# Fitting an antibody to a charged and aromatic face of sulfite reductase

How does an antibody grip a surface where acidic and basic side chains lie among aromatic rings? Charged groups give up water reluctantly and need partners in return, while rings favor close, nonpolar company. This site poses both problems at once. It belongs to a sulfite reductase from Desulfobacter sp., and the sequence may represent just one domain.

Target: MPEVEFGGESFTVDEDGFIDSYDNWSDNWVNHVKGVEGIEELTDEHRLVIKILQEYYEKNGIAPMVRVLCKVTGFKLKHIYELFPSGPGKGACKMAGLPKPTGCV

Starting antibody Fv: VH: EVQLVESGGGLVKPGGSLKLSCAASGFTFSGYGMSWVRQTPEKRLELVAHIKHDDDSTYYPDTVKGRFTISRDNAKNTLYLQMSSLKSEDTAMYYCTRNRLFAGAMNYWGQGTTLTVSS VL: DIVMTQSHKFMSTSVGDRVSITCKASQDVNWSLAWYQQRPGQSPKLLIYSASLRHTGVPDRFTGSGSGTDFTFTISSVQAEDLAVYYCQQKYNNTWTFGGGTKLEIK

Predicted structure:
């Protein structure tokens, strides 16, 4: 599997750039994905989305469906794309260290 | 309910060795990173070992590197800390902790077991 | 190593008061900061993670703020049971370090 290096840390990723294991998630991982997404600054809204994704995954063992993410954050899908240009799956779930979602993104 | 119960503390002379154990229950042990955190008599906290759930990757601060070894037995739901070449500075209460996924904070702590290193 | 400094080792307050405890990192740790409470004779207990997010079951009077190097933990209305030592802790780039602790005394 490919490796990505950022901030002196090495990350094993799948073919779509998702981190291999949530154990390896770190601020360097977040900053790596921030660069890939072209995000200038991470805001409190970015952090809320990441928090909700991680908490949902810890509780349920799977990523939330997009409609659940929108409901819990209070954000419309358009706003999630404004925060994460690659969207809730390839953008937000990737940055949050979740595995690639199997459902709708 | 998550429970972490440490054992194996005691009195040891400088240069001695001791192995701590932590019995875990109430969660899927193999799915979580685990840590040992010590609290000195001065009430300072220090993480002394961390072990990831998905590989054998470990972390030790320089204060104990080469002297302490963290390990886990997922079949027995047990975390271990092997300590050697003990110094008086290692005198502390040792806590078994479970880390949150992703963020690394220790969201569950045992009651602790005491190590005293004294001549 | 990232050194976490809590400048006040002791703080005295009264029930009902607002109190804030500070923590400074020797380098930028983004939002990777936790706050723990240790009541007398008890193990530490997680209150706040990711600088500002309350752990499950933590009362609303406990809040955290800040990012980067400067962090604040606030109790909006102190209760008698808040007598404890409060520790900050960073986890950045696979290192974990704690502040020296701030003991909150209730007068």
């Amino acid at each position: 599997m490919p490796e990505v290096e950022f901030g002196g840390e090495s990350f094993t990723v799948d073919e779509d750039g998702f981190i291999d294991s949530y154990d390896n998630w770190s601020d360097n991982w977040v900053n790596h994905v921030k660069g890939v997404e072209g995000i200038e600054e991470l805001t409190d809204e970015h952090r809320l989305v990441i928090k909700i994704l991680q908490e949902y995954y810890e509780k349920n063992g799977i990523a939330p469906m997009v409609r659940v993410l929108c409901k819990v954050t209070g954000f419309k899908l358009k706003h999630i794309y404004e925060l994460f240009p690659s969207g809730p799956g390839k953008g937000a779930c990737k940055m949050a260290g979740l595995p690639k979602p199997t459902g709708c993104v | 309910e998550v429970q972490l119960v440490e054992s194996g503390g005691g009195l040891v002379k400088p240069g001695g060795s001791l192995k701590l154990s932590c019995a875990a229950s109430g969660f899927t042990f193999s799915g979580y990173g685990m840590s040992w955190v010590r609290q000195t008599p001065e009430k300072r906290l220090e993480l002394v070992a961390h072990i990831k759930h998905d590989d054998d990757s470990t972390y030790y601060p320089d204060t104990v590197k080469g002297r302490f070894t963290i390990s886990r037995d997922n079949a027995k739901n047990t975390l271990y800390l092997q300590m050697s070449s003990l110094k008086s500075e290692d005198t502390a209460m040792y806590y078994c902790t479970r880390n949150r996924l992703f963020a690394g904070a220790m969201n569950y702590w045992g009651q602790g077991t005491t190590l005293t290193v004294s001549s | 190593d990232i050194v976490m400094t809590q400048s006040h080792k002791f703080m005295s307050t009264s029930v009902g008061d607002r109190v804030s405890i500070t923590c400074k990192a020797s380098q930028d740790v983004n939002w990777s900061l936790a706050w723990y409470q240790q009541r007398p004779g008890q193990s530490p207990k997680l209150l706040i993670y990711s600088a500002s997010l309350r752990h499950t079951g933590v009362p609303d009077r406990f809040t955290g703020s800040g990012s980067g190097t400067d962090f604040t933990f606030t109790i909006s209305s102190v209760q008698a049971e808040d007598l404890a030592v409060y520790y900050c802790q960073q986890k950045y780039n696979n290192t974990w370090t704690f502040g020296g602790g701030t003991k909150l005394e209730i007068k």

Numbering runs sequentially along each chain, rather than by an antibody convention. All structures and binding effects here are model predictions, and experiments might show something different. Each round makes substitutions in the template, the best design so far, and is compared with it.

## Round 1: light-chain L53F

With L53F in CDR-L2, predicted affinity increases. Leucine packs against the target's Lys51, whereas phenylalanine also reaches Arg47. Both basic residues have long hydrocarbon stems, and a broad ring probably covers them better. This design becomes the template.

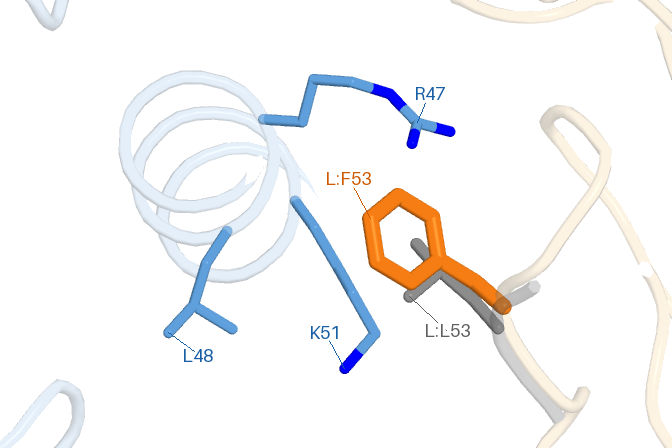
Light-chain L53F beside Arg47, Leu48 and Lys51, with the old side chain gray, the new one orange and target residues blue. In every panel, a dashed line is a polar contact in that particular model; the discussion ignores those that don't recur across predictions.

## Round 2: heavy-chain D54S/L101M

Together, D54S/L101M are predicted to be beneficial. In CDR-H2, Asp54 hydrogen-bonds to the target's Ser21 but sits near the like-charged Asp23. Serine removes that charge and hydrogen-bonds to Asp23 instead. In CDR-H3, methionine retains leucine's packing against target Tyr22, Tyr57 and Glu58.

Elsewhere, light-chain Trp31 and Ser32 gain backbone hydrogen bonds with target Asp27, while heavy-chain Arg100 loses its salt bridge to Glu58. Relief of repulsion is a plausible explanation, though neither substitution is tested alone. Both carry forward.

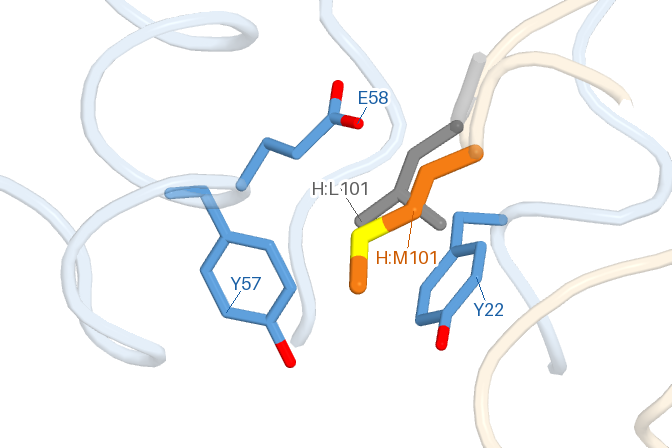
Heavy-chain L101M with target Tyr22, Tyr57 and Glu58.

## Round 3: heavy-chain S54R / light-chain N93K

This pair is predicted to be neutral. Arginine keeps the backbone hydrogen bond with target Asp23, loses serine's other bond to it, and rests against Ser21. In CDR-L3, lysine replaces a barely engaged asparagine, packing on target Glu9 and hydrogen-bonding to the Gly7 backbone. Neither new charge forms a salt bridge, despite the acids nearby. The template stands.

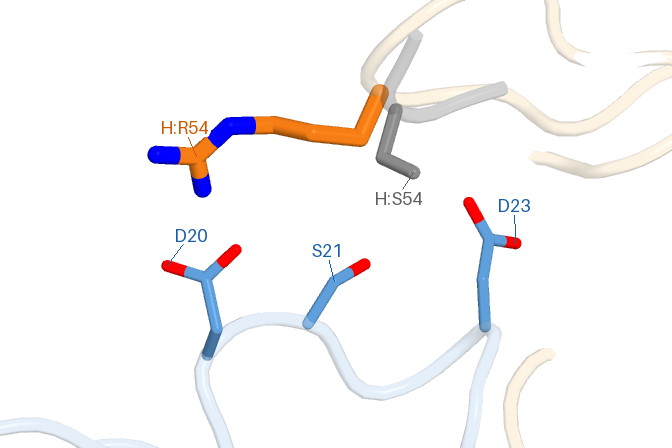
Heavy-chain S54R near target Asp20, Ser21 and Asp23.

## Round 4: heavy-chain M101Y / light-chain F53E

Predicted affinity decreases with M101Y/F53E. Tyrosine preserves methionine's packing and adds a hydrogen bond to target Tyr22. Glutamate forms a salt bridge with target Lys51 but gives up Arg47, and light-chain Tyr49 loses its hydrogen bond to Glu55. The new polar contacts may not repay the water they displace and the packing lost. Neither substitution is kept.

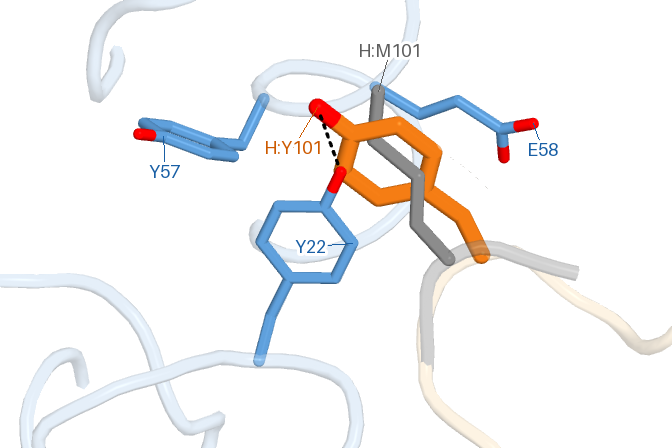
Heavy-chain M101Y among target Tyr22, Tyr57 and Glu58.

## Round 5: heavy-chain Y32Q / light-chain F53L

The design carrying Y32Q/F53L ranks worse and is set aside. In CDR-H1, Tyr32 lies against target Glu58, whereas glutamine finds no lasting contact. The salt bridge to Glu58 passes from heavy-chain Arg98 to Arg100. Restoring leucine forfeits the contact with target Arg47, so round 1 suggests that this reversal explains at least part of the decline.

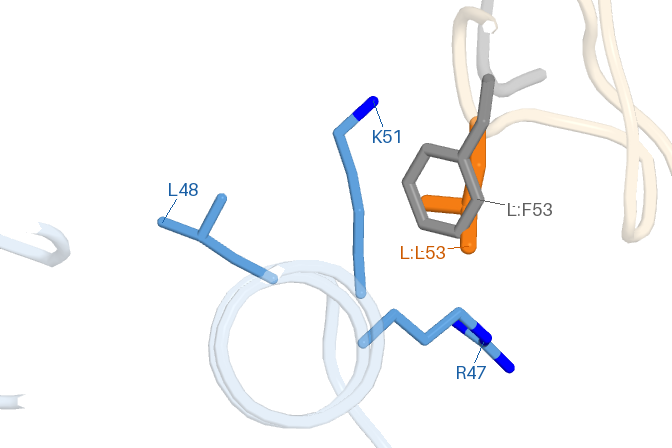
Light-chain F53L beside target Arg47, Leu48 and Lys51.

## Round 6: light-chain S50G

S50G is predicted to be tolerated, without advantage. This CDR-L2 position makes a backbone hydrogen bond with target Arg47, which survives removal of the side chain. Nearby light-chain Ser52 loses its own bond to Arg47, apparently at little cost. The template keeps serine.

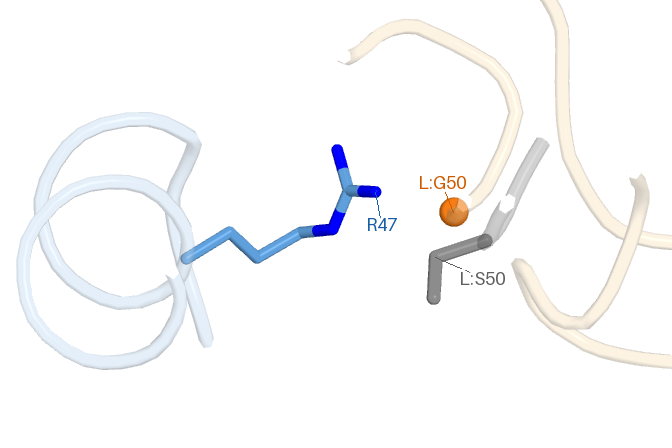
Light-chain S50G next to target Arg47.

## Round 7: heavy-chain S54A / light-chain W31F

Predicted affinity is essentially unchanged by S54A/W31F. Alanine lacks serine's hydroxyl and retains only the backbone hydrogen bond with target Asp23. In CDR-L1, phenylalanine keeps tryptophan's packing on target Arg47 and its backbone bond with Asp27, but no longer packs against Asp27. Light-chain Ser50 and Ser52 also lose their bonds to Arg47.

The hydroxyl thus seems dispensable, which suggests that avoiding negative charge matters more at heavy-chain position 54. The template is unchanged.

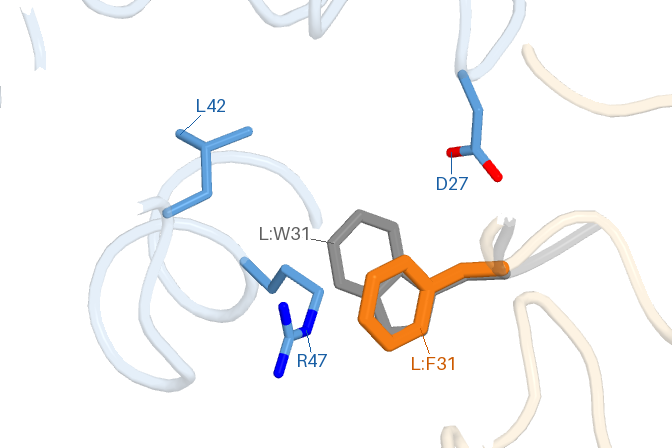
Light-chain W31F with target Asp27, Leu42 and Arg47.

## Round 8: heavy-chain A103T / light-chain N93L

Predicted affinity is higher with A103T/N93L, and both enter the template. In CDR-H3, alanine only grazes target Trp25, and threonine does little more, brushing Gln54 as well. Leucine turns asparagine's faint contacts into packing against target Glu9, presumably along its hydrocarbon portion.

Heavy-chain Arg100 also regains its salt bridge to target Glu58, and Met101 adds a backbone hydrogen bond there. The benefit could arise from either substitution or from these indirect adjustments.

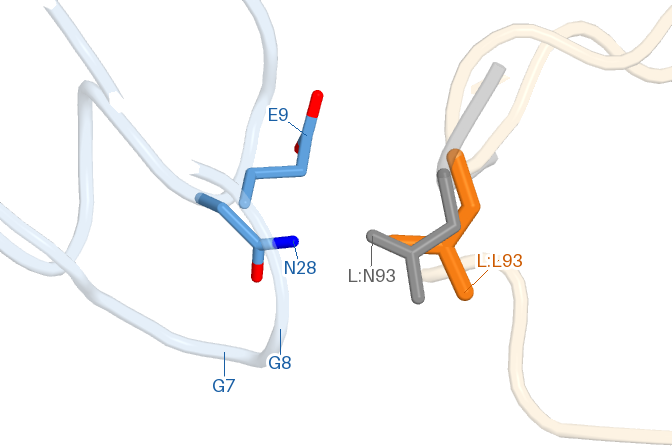
Light-chain N93L near target Gly7, Gly8, Glu9 and Asn28.

## Round 9: heavy-chain Y32S / light-chain F53T

The combination Y32S/F53T is predicted to be deleterious. Serine abandons tyrosine's contact with target Glu58 and scarcely reaches Tyr22. Threonine holds on to target Lys51 but, like leucine and glutamate before it, misses Arg47. Both small side chains probably cover too little surface, although their costs cannot be separated. The template keeps its rings.

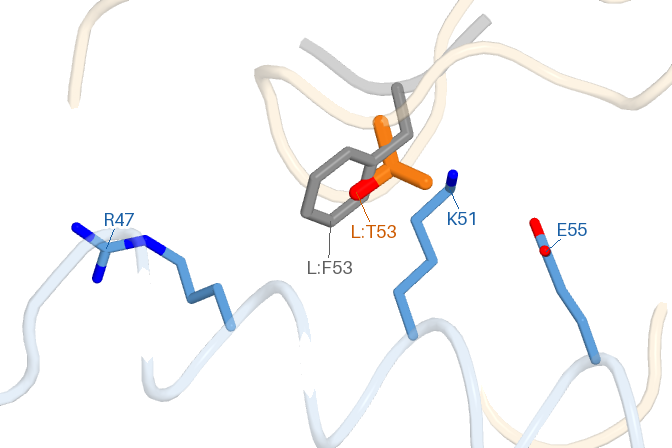
Light-chain F53T with target Arg47, Lys51 and Glu55.

## Round 10: heavy-chain M101R / light-chain N30H

Predicted affinity decreases sharply with M101R/N30H, so both are discarded. In CDR-L1, histidine packs against target Asp27 just as asparagine does. Arginine gains a hydrogen bond to target Tyr22 but loses methionine's contact with Tyr57, and forms no salt bridge with Glu58. Heavy-chain Tyr32 also slips off Glu58. A poorly compensated charge beside aromatic rings may be costly, but histidine's share remains unknown.

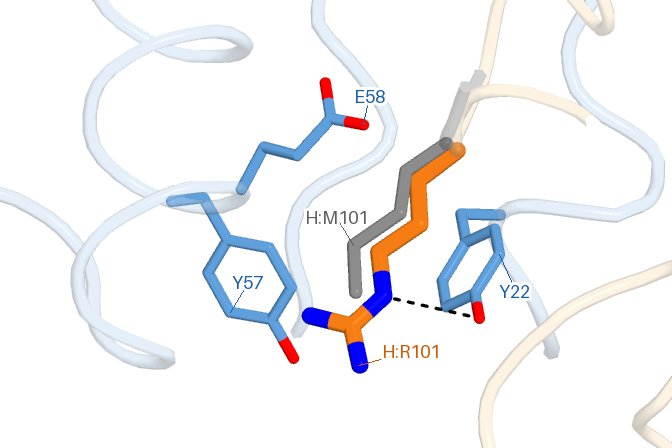
Heavy-chain M101R facing target Tyr22, Tyr57 and Glu58.

## Round 11: heavy-chain F102V

F102V is predicted to be severely damaging. In CDR-H3, Phe102 nestles among target Tyr22, Trp25, Gln54, Tyr57, Gly97 and Leu98. Valine reaches only Tyr22 and Trp25. Other heavy-chain contacts disappear too: the Gly31 backbone bond with Tyr22, Tyr32 packing on Glu58, and Lys52 packing on Asp23.

Because this substitution comes alone, the loss traces to this position. The ring appears both to fill a pocket and to seat the surrounding loops. Phenylalanine stays.

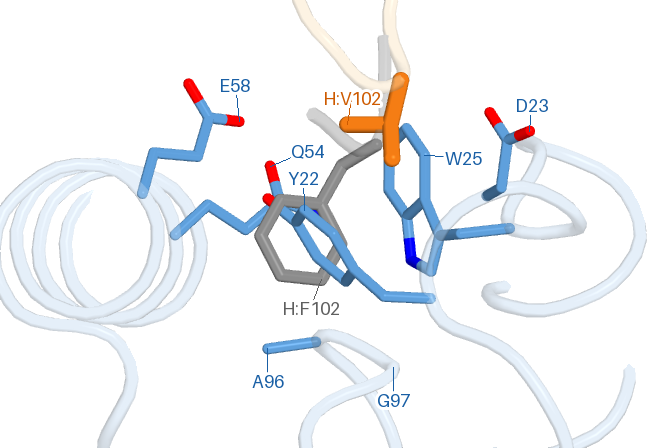
Heavy-chain F102V amid target Tyr22, Trp25, Gln54 and Gly97.

## Round 12: heavy-chain F102L / light-chain L93V

Predicted affinity is lower for F102L/L93V. Leucine at heavy-chain 102 reaches more of the pocket than valine does, but still misses target Tyr57 and Leu98. The new light-chain valine continues to pack on target Glu9. Around target Asp27, light-chain Trp31 and Ser32 lose backbone bonds while Asn30 and Tyr92 gain contacts. Incomplete pocket filling would fit this milder decline, though the light-chain change may contribute. The template stands.

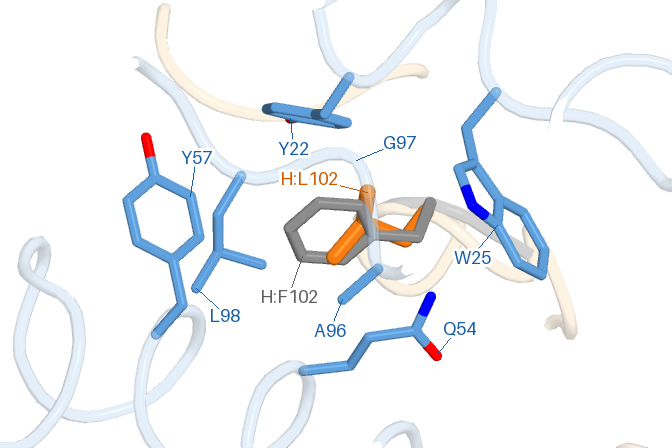
Heavy-chain F102L with target Tyr22, Trp25, Tyr57 and Leu98.

## Round 13: heavy-chain Y32L / light-chain L93E

With Y32L/L93E the design ranks worse, and neither is retained. The heavy-chain leucine loses tyrosine's packing on target Glu58 and only skims Tyr22. Glutamate hydrogen-bonds to target Asn28, but replaces packing on Glu9 with a close approach of like charges. Light-chain Trp31 and Ser32 again lose backbone bonds with Asp27. Repulsion and lost packing are both plausible causes.

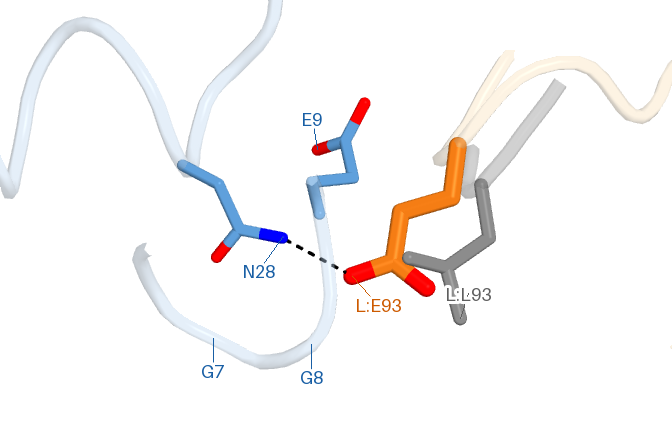
Light-chain L93E beside target Gly7, Gly8, Glu9 and Asn28.

## Round 14: light-chain L93I

On its own, L93I is predicted to be neutral. Isoleucine packs against target Glu9 as leucine does, suggesting that the exact branching matters little. Light-chain Trp31 loses its packing on target Asp27, and Ser32 its backbone bond there, without evident penalty. Leucine remains in the template.

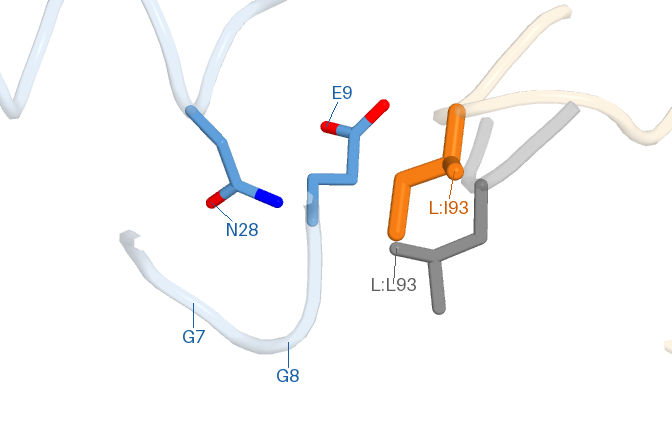
Light-chain L93I near target Gly7, Gly8, Glu9 and Asn28.

## Round 15: heavy-chain F102A / light-chain Y49H

Predicted affinity is much lower with F102A/Y49H, and the pair is dropped. Alanine keeps only phenylalanine's contacts with target Tyr22 and Trp25, while heavy-chain Gly31 and His53 lose contacts with Tyr22. In the light-chain framework, histidine gives up tyrosine's hydrogen bond to target Glu55. Round 11 suggests that the vacated pocket could explain much of the loss, leaving histidine's effect unresolved.

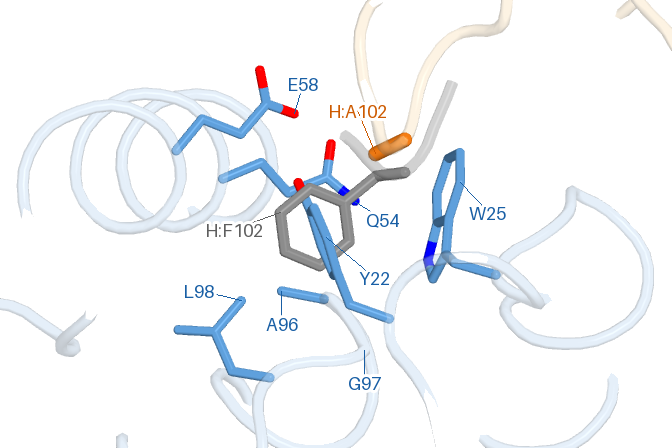
Heavy-chain F102A with target Tyr22, Trp25, Gln54 and Leu98.

## The resulting design

The best design comes from round 8 and combines heavy-chain D54S/L101M/A103T with light-chain L53F/N93L. It ranks far better than the starting antibody, and its interface is predicted with confidence.

Final Fv: VH: EVQLVESGGGLVKPGGSLKLSCAASGFTFSGYGMSWVRQTPEKRLELVAHIKHSDDSTYYPDTVKGRFTISRDNAKNTLYLQMSSLKSEDTAMYYCTRNRMFTGAMNYWGQGTTLTVSS VL: DIVMTQSHKFMSTSVGDRVSITCKASQDVNWSLAWYQQRPGQSPKLLIYSASFRHTGVPDRFTGSGSGTDFTFTISSVQAEDLAVYYCQQKYLNTWTFGGGTKLEIK

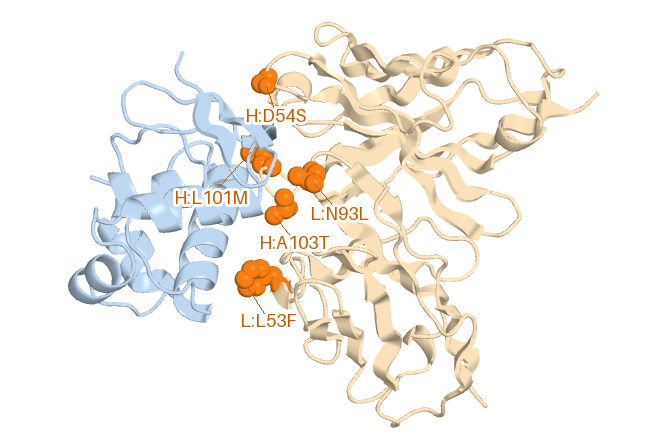
The final complex, with the target pale blue, the antibody pale orange and the substituted side chains as orange spheres.

## What this target wants from a binder

The predictions most clearly favor aromatic rings at two positions: heavy-chain Phe102, filling the pocket lined by target Tyr22, Trp25 and Tyr57, and light-chain Phe53, spanning target Arg47 and Lys51.

With less certainty, since the evidence comes largely from paired substitutions, they favor tyrosine at heavy-chain 32 against target Glu58, a flexible nonpolar side chain at heavy-chain 101, and leucine or isoleucine at light-chain 93 against target Glu9. Heavy-chain 54 appears to accept serine, alanine or arginine. Around this packing, heavy-chain Arg98 and Arg100 pair with target Glu58, while CDR-H2 and CDR-L1 hydrogen-bond to target Asp23 and Asp27, respectively.

The predictions argue against shrinking the key rings, placing acids beside target Asp23 or Glu9, and exchanging broad packing for a charged side chain merely because an opposite charge lies nearby.